Student: The target is a chemotaxis phosphatase CheX-like domain-containing protein from Granulosicoccus.

Target sequence: MNYQAPEARALSDMLSMIIGGEAKAKVAPALEGDSPDFVAIYINRDDEVVATCCSKLHTAASLGSALSMIPAGGVKSMEEENQISKMALDNFYEVMNIFSSLLMNDKTEHLRLSEVVRDAGKRLKVDNSEEVIFTLELGNYGAGELVFNFT

Starting minibinder: NILVDFLLRLIERAGVGRRELRRYIRELRKMGKREEKSGKKRRISREFLRAARRFLREIVKMKREKRKKKQ

Computed backbone of the complex, before any changes:
Amino acid sequence: MNYQAPEARALSDMLSMIIGGEAKAKVAPALEGDSPDFVAIYINRDDEVVATCCSKLHTAASLGSALSMIPAGGVKSMEEENQISKMALDNFYEVMNIFSSLLMNDKTEHLRLSEVVRDAGKRLKVDNSEEVIFTLELGNYGAGELVFNFT
Amino acid sequence: NILVDFLLRLIERAGVGRRELRRYIRELRKMGKREEKSGKKRRISREFLRAARRFLREIVKMKREKRKKKQ
Repeated sequence: MNYQAPEARALSDMLSMIIGGEAKAKVAPALEGDSPDFVAIYINRDDEVVATCCSKLHTAASLGSALSMIPAGGVKSMEEENQISKMALDNFYEVMNIFSSLLMNDKTEHLRLSEVVRDAGKRLKVDNSEEVIFTLELGNYGAGELVFNFT
Repeated sequence: NILVDFLLRLIERAGVGRRELRRYIRELRKMGKREEKSGKKRRISREFLRAARRFLREIVKMKREKRKKKQ
């Protein structure tokens, strides 16, 4: 196994920076509800998928909105339409790009963000893959989640 | 401080090393030292988080501007 999920403390600090206020991430045994369908896909130098990071609409929209300082009311509008705005998605892409730094260390091969898609079927599901689930507290945006899968 | 290290790595990967970004780094390092002098391993201050977010937003802006110029 070459890659690992971020430590909860490091992820919490990164999320707090994005939110501009206190945020927390905690490892959880499972998620309830629908499968997260926003999938960030990370590839190695050989263009092989080595990790994915999945989130639901609320989390993607919240992190994308926070980077532009759009308040929680804007996220609620996106949820009512079941659609993320172009601005929030572009920002969420940058957040996922930042997360690539949390997935690497001196021992790991370099990885990069390939794309972010809204398709739950893109989650990494190979045999030996590991899965780490985080529940999030995102300040005024409320609760969220991230699911990391690795080869 | 872990956030400063992340921001420095982000600048390097994005290829956007400008003098104005060095001022952001100095300011964040000064803030970090003051918080360490408080003598406790506590939560990162709200002021520091907001300053770090402003820095992050500038890096993202510069990255997007560089991408547009490449066309």

All structures and binding outcomes here are predictions from modeled complexes, not measurements.

In the first trial, does L10F+R13S+R53T bring about stronger binding than the starting design, our reference?

Tutor: No, predicted binding weakens. Binder R53 hydrogen-bonds to the backbone of target I19 and A66, whereas the shorter threonine bonds to that of M17. Binder S13 loses the bonds to target S100 and S101, and F10 trades target I98 for E94. The pose shifts too, so the blame is hard to divide.

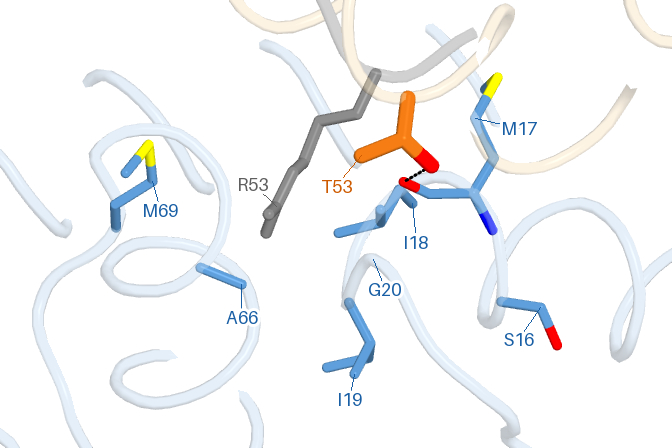
R53T near target M17, I19 and A66, with the old side chain gray, the new one orange and target residues blue. In every panel, a dashed line is a polar contact in that particular model; the discussion ignores those that don't recur across predictions.

Student: Is I2L+L49I an upgrade?

Tutor: No, a predicted downgrade. Binder L2 only grazes target D13, where isoleucine packs. Binder I49 keeps target S16 and G20 but loses G21, perhaps because branching near the backbone fits this glycine-rich surface less well.

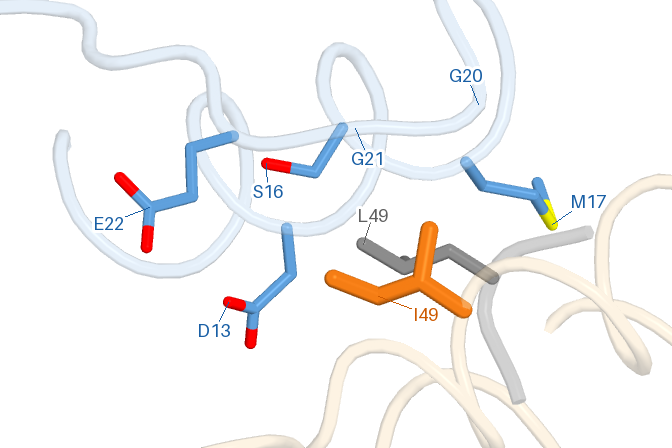
L49I beside target S16, G20 and G21.

Student: Does I44D+L49M+A52E help or hurt?

Tutor: It hurts badly in the prediction, leaving no reliable pose. In the reference, binder I44 rests on target D13 and A52 on target M17. The mutations would plausibly set one acid against another and force a charge onto a greasy methionine.

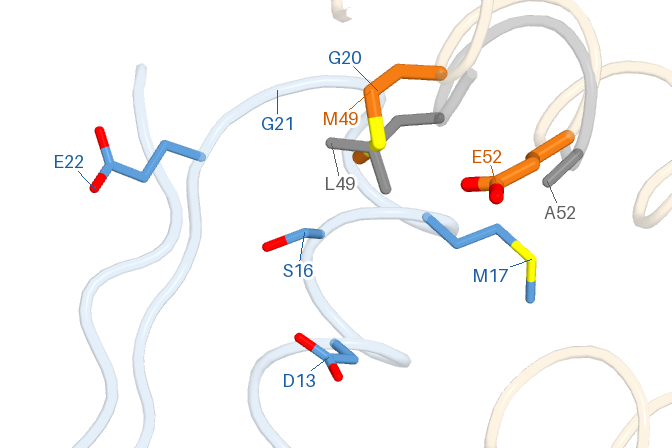
L49M and A52E with target D13, S16 and M17.

Student: Does R46L+L56M+R64Q bind more strongly than the reference?

Tutor: No, modeled binding is much weaker. Binder M56 keeps target I98 but exchanges L67 for M17 and I18. Binder Q64 holds target N91 but loses D90, and R53 loses its bond to target A66. Position 46 is peripheral either way, so the other two mutations are likelier causes.

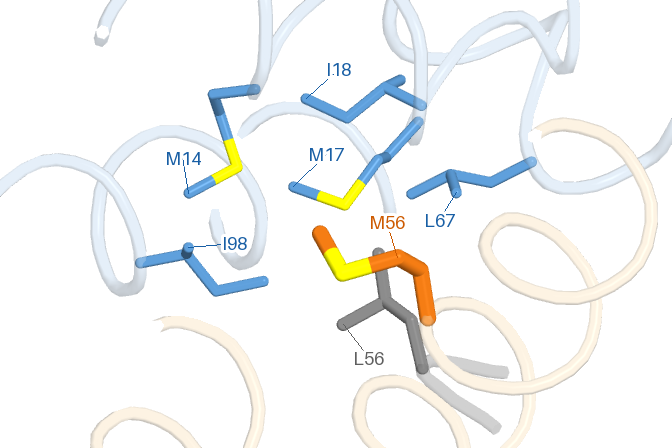
L56M among target M17, I18, L67 and I98.

Student: Is F6I+I44P+R57I an upgrade?

Tutor: Yes, a predicted upgrade, and it becomes the reference. Binder I6 keeps target M14 and L102 and adds S101. Binder P44 still rests on target D13 and may stiffen its loop, where the R42 backbone gains a bond to target R9. Binder I57 packs against target L67, replacing a bond to its backbone and a contact with M69. No single mutation can take the credit.

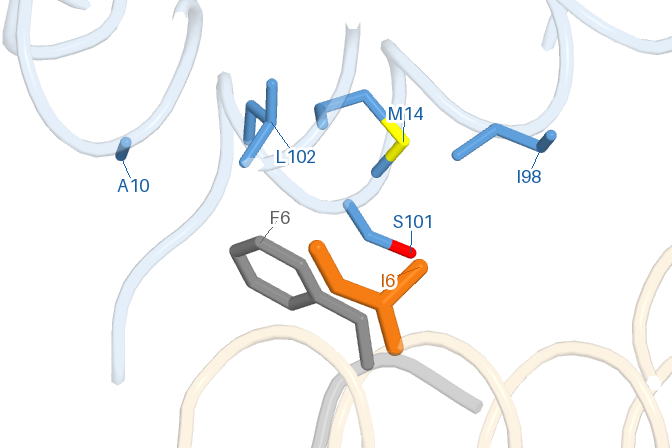
F6I near target M14, S101 and L102.

Student: Does L3P+R13K help or hurt?

Tutor: It is predicted to hurt. Binder P3 keeps target D13 and M17 but loses M14, and proline may disturb the start of the first helix. Binder K13 bonds to target S101 instead of N97 and S100.

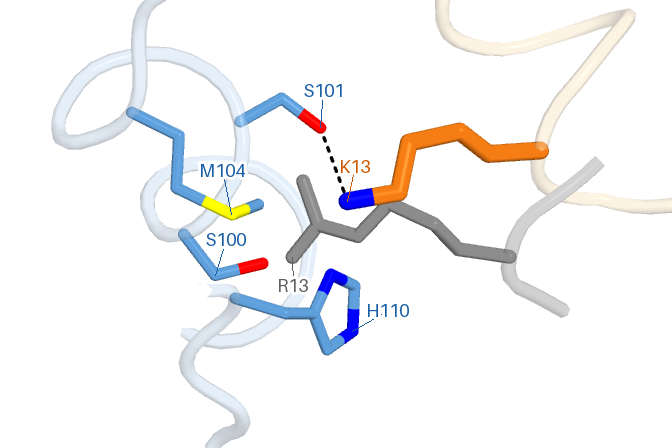
R13K near target S100 and S101, with the old binder laid onto the new pose.

Student: Does R13F+L49Y+I57Y strengthen binding?

Tutor: No, computed binding falls sharply. Binder F13 replaces hydrogen bonds with packing on target N97, and Y57 adds target S68. Binder Y49 leaves target G21 for D13, which P44 stops touching. The ring at 49 may be crowding out the neighboring loop.

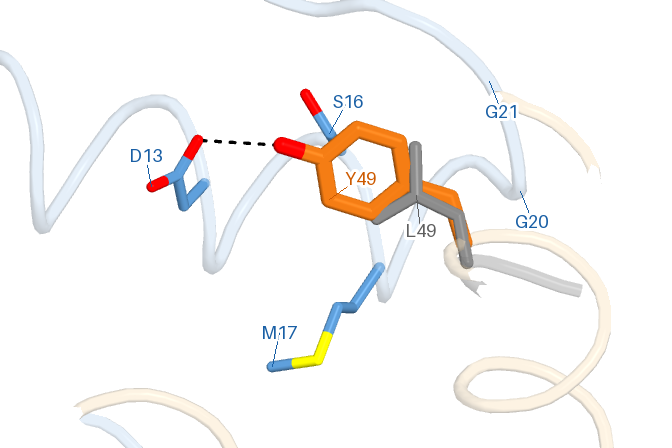
L49Y with target D13, S16, M17 and G21.

Student: Is A52K+L56K+I57M an upgrade?

Tutor: No, a large predicted downgrade, with no convincing pose. Binder A52 normally meets target M17, while L56 meets L67 and I98. Burying lysines among these nonpolar residues would strip water from their charges, probably a greater cost than the milder I57M.

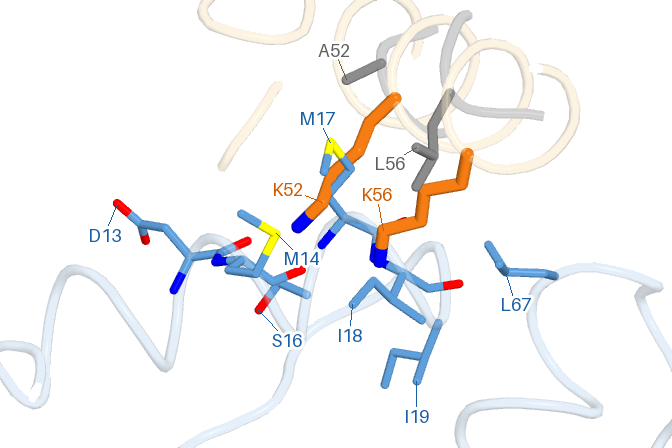
L56K and A52K near target M17 and L67, with the variant laid onto the earlier design's pose.

Student: Does R42D+R53P help or hurt?

Tutor: It hurts greatly in the model, and placement becomes uncertain. Binder R42 bonds to target R9 through its backbone, which aspartate could also do. R53P looks more damaging: proline can kink the third helix and cannot replace arginine's bonds to the backbone of target I18 and A66.

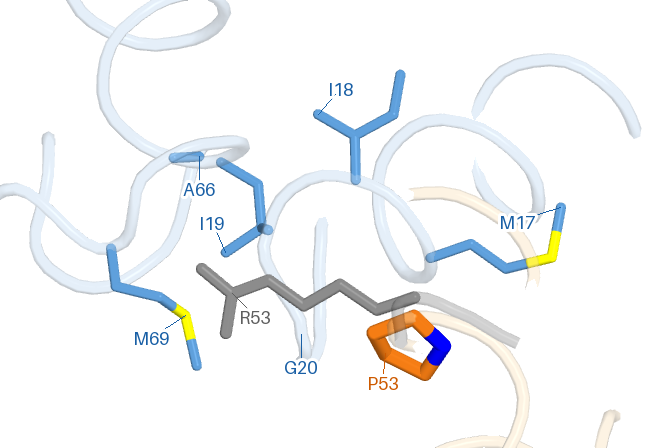
R53P with target I18, I19, A66 and M69.

Student: Does R43K+L49Y+R53I bring about stronger binding?

Tutor: No, predicted binding is far weaker, without a dependable pose. Lysine could in principle keep binder R43's salt bridge to target E22. Likelier problems are tyrosine's bulk at 49 and isoleucine's lack of side-chain hydrogen-bond donors at 53.

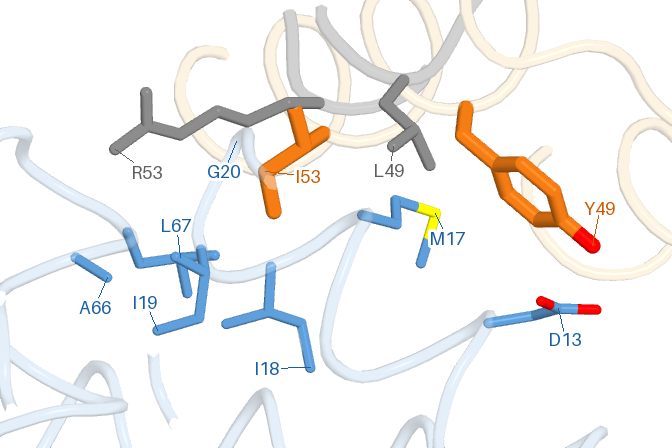
R53I and L49Y near target M17, I18, G20 and A66.

Student: Is R13Q+R64K an upgrade?

Tutor: No, more of a sidegrade in the prediction, so the reference stays. Binder Q13 gives up its bonds and only brushes target N97, while K64 keeps target N91 but loses D90. Those lost bonds seem dispensable, which suggests that other changes drive the earlier setbacks involving these positions.

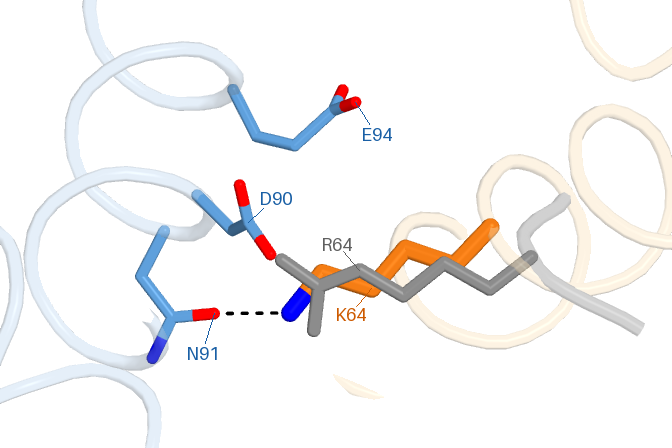
R64K beside target D90, N91 and E94.

Student: Does L3F+R9Q+L49F help or hurt?

Tutor: It hurts considerably, as modeled. Binder F3 keeps leucine's partners, and Q9 gains a bond to target S101. But binder F49 leaves target S16 and G21 for D13, and P44 again loses D13. Binder L7 also loses target M17. The resemblance to L49Y suggests that a ring fits poorly at 49.

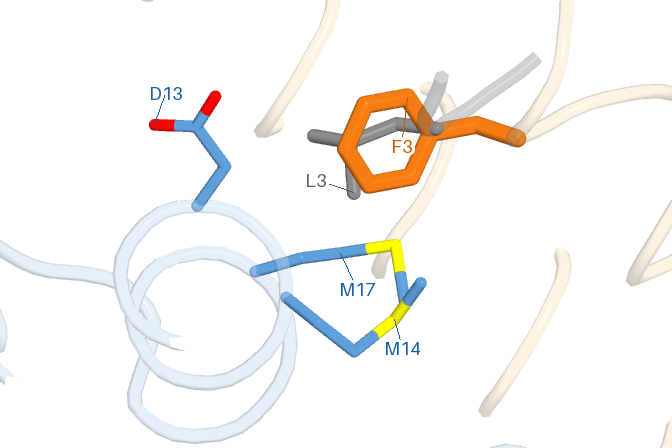
L3F against target D13, M14 and M17.

Student: Does L3N+L49S+R53W make binding stronger?

Tutor: No, it is expected to be much weaker, and no trustworthy pose emerges. Both binder leucines normally cover target M17, which small polar residues would shield poorly. Tryptophan at 53 probably cannot reproduce arginine's reach to the target backbone.

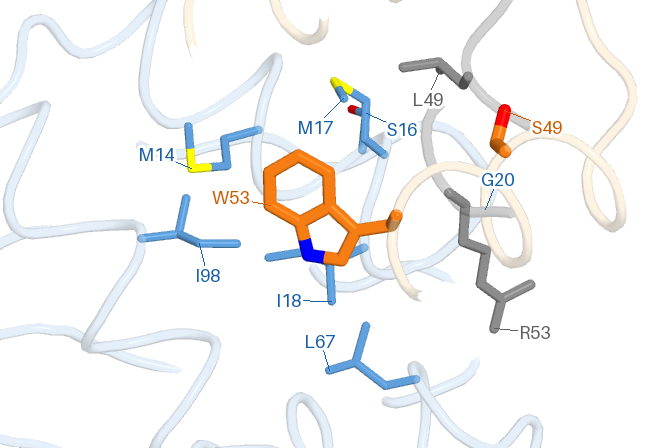
R53W and L49S with target S16, M17, I18 and G20.

Student: Is R42Y+I57R an upgrade?

Tutor: No, a predicted sidegrade, and the reference is unchanged. Binder Y42 keeps the backbone bond to target R9. Binder R57 regains its bond to the target L67 backbone and its contact with M69. Position 57 apparently accepts either solution, hinting that the earlier gain owes more to F6I or I44P.

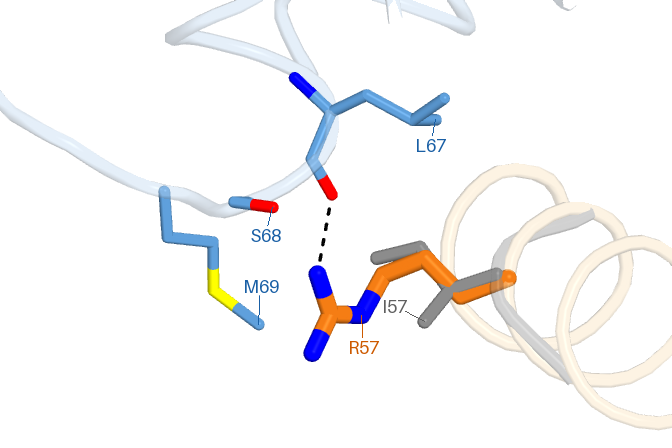
I57R near target L67, S68 and M69.

Student: Does R43Y+P44H+R53W help or hurt?

Tutor: The prediction is that it hurts severely, with no settled pose. Tyrosine cannot form binder R43's salt bridge with target E22, and histidine removes proline's restraint on the loop beside target D13. Arginine 53 is also gone again, though its share of the loss is unclear.

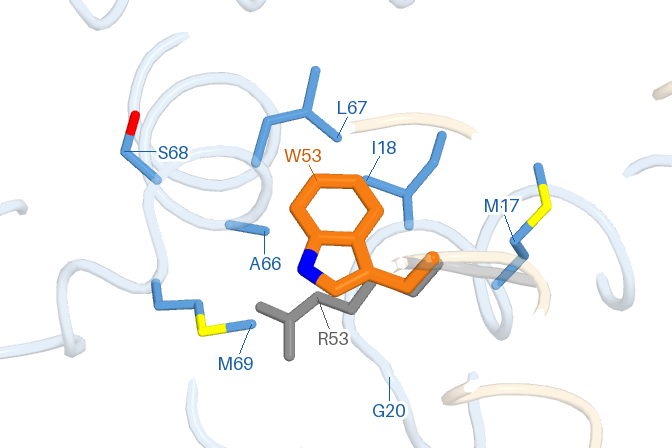
R53W near target I18, A66 and M69, with the variant laid onto the earlier design's pose.

Student: Does L3F+I57E bind more strongly than the reference?

Tutor: No, computed binding weakens greatly, and the pose is unreliable. At binder 57, glutamate offers neither isoleucine's greasy surface for target L67 nor arginine's donors for its backbone. L3F may contribute too, since its other appearance also fares badly.

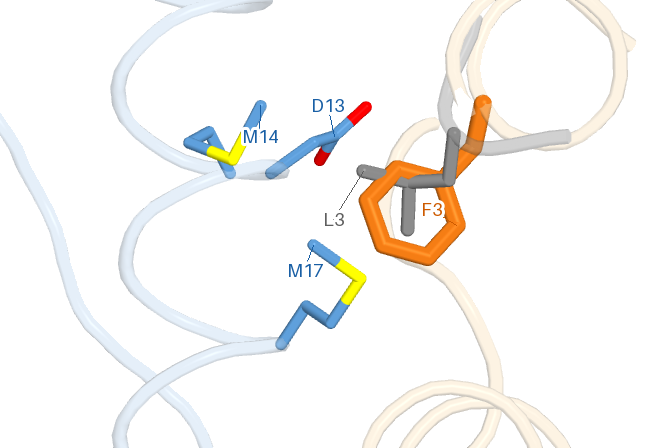
L3F near target D13, M14 and M17, with the variant laid onto the earlier design's pose.

Student: Is I2F+R9W an upgrade?

Tutor: Yes, a predicted upgrade, and the new reference. Binder I2 only skims target D13 and L102, whereas F2 packs against both and A10. Binder W9 likewise turns a glancing touch on target S101 into real packing. Large rings plausibly fill unused space here, though their separate contributions are unknown.

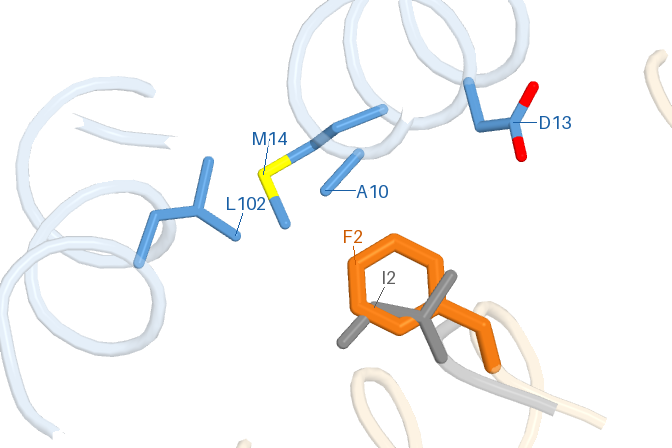
I2F beside target A10, D13 and L102.

Student: Does L7M+R42F+R64Y help or hurt?

Tutor: It hurts heavily in the prediction, with no credible pose. Binder L7 normally packs on target M17, and R64 bonds to target D90 and N91, where a rigid tyrosine may not fit. R42F would remove a positive charge near target R9 and seems the least likely cause.

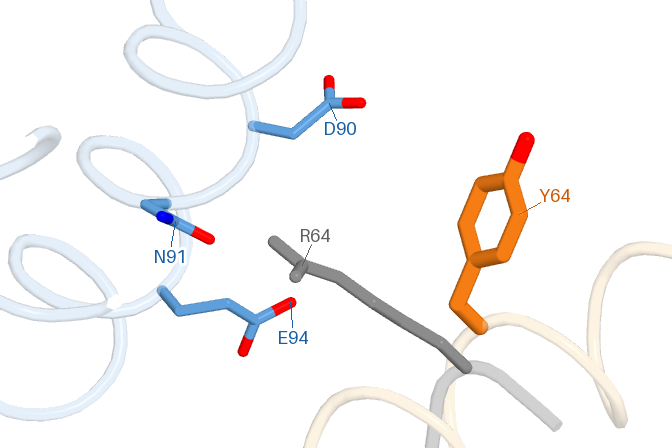
R64Y near target D90, N91 and E94, with the variant laid onto the earlier design's pose.

Student: Does P44Y+L49T+R50D bring about stronger binding?

Tutor: No, predicted binding weakens. Binder Y44 still meets target D13, and position 50 hardly reaches target G20 either way. The clearest loss is at binder 49, where threonine keeps target S16 but seems too short for M17 and G21.

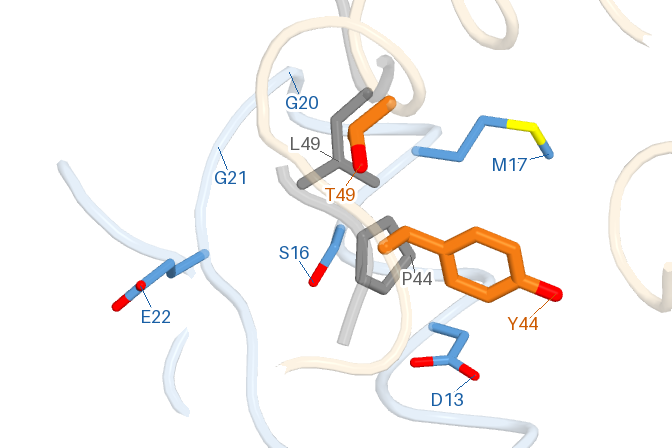
L49T and P44Y with target D13, S16, M17 and G21.

Student: Which design is best overall?

Tutor: The one carrying F6I+I44P+R57I and I2F+R9W. It is predicted to bind far better than the start, with a confidently modeled interface.

Final sequence: NFLVDILLWLIERAGVGRRELRRYIRELRKMGKREEKSGKKRRPSREFLRAARRFLIEIVKMKREKRKKKQ

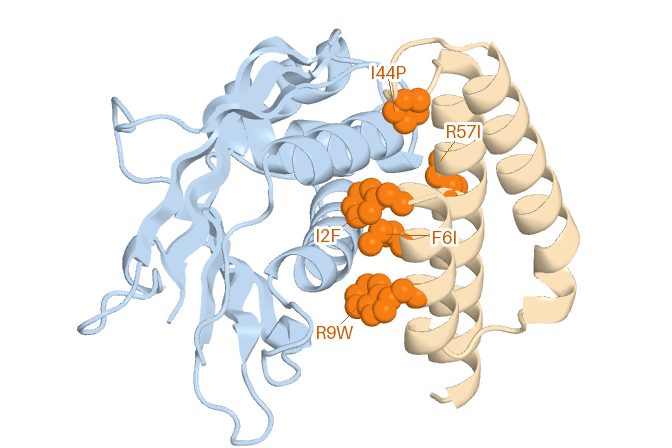
The whole final complex, with the target pale blue, the binder pale orange and side chains that differ from the start as orange spheres.

Student: What does this target want from a binder?

Tutor: The predictions favor a nonpolar core: binder L3, L7, L49 and A52 around target M17, I6 on M14, and L10 and L56 on I98, with L56 and I57 also covering L67. Aromatics at binder 2 and 9 extend it toward target A10, L102 and S101, and proline suits the loop at 44.

Among polar contacts, they favor binder R53 reaching the target backbone at A66, K63 pairing with target E94, and arginine or lysine at 64 bonding to target N91. Binder R43 finishes paired with target D13. Positions 13 and 42 appear more forgiving, and 57 accepts isoleucine or arginine.

They disfavor charges at 52 or 56, acids at 44 or 57, and replacing L3, L49 or R53. Every trial that changes one of those last three fares worse, although always alongside other mutations, so each individual preference remains an inference.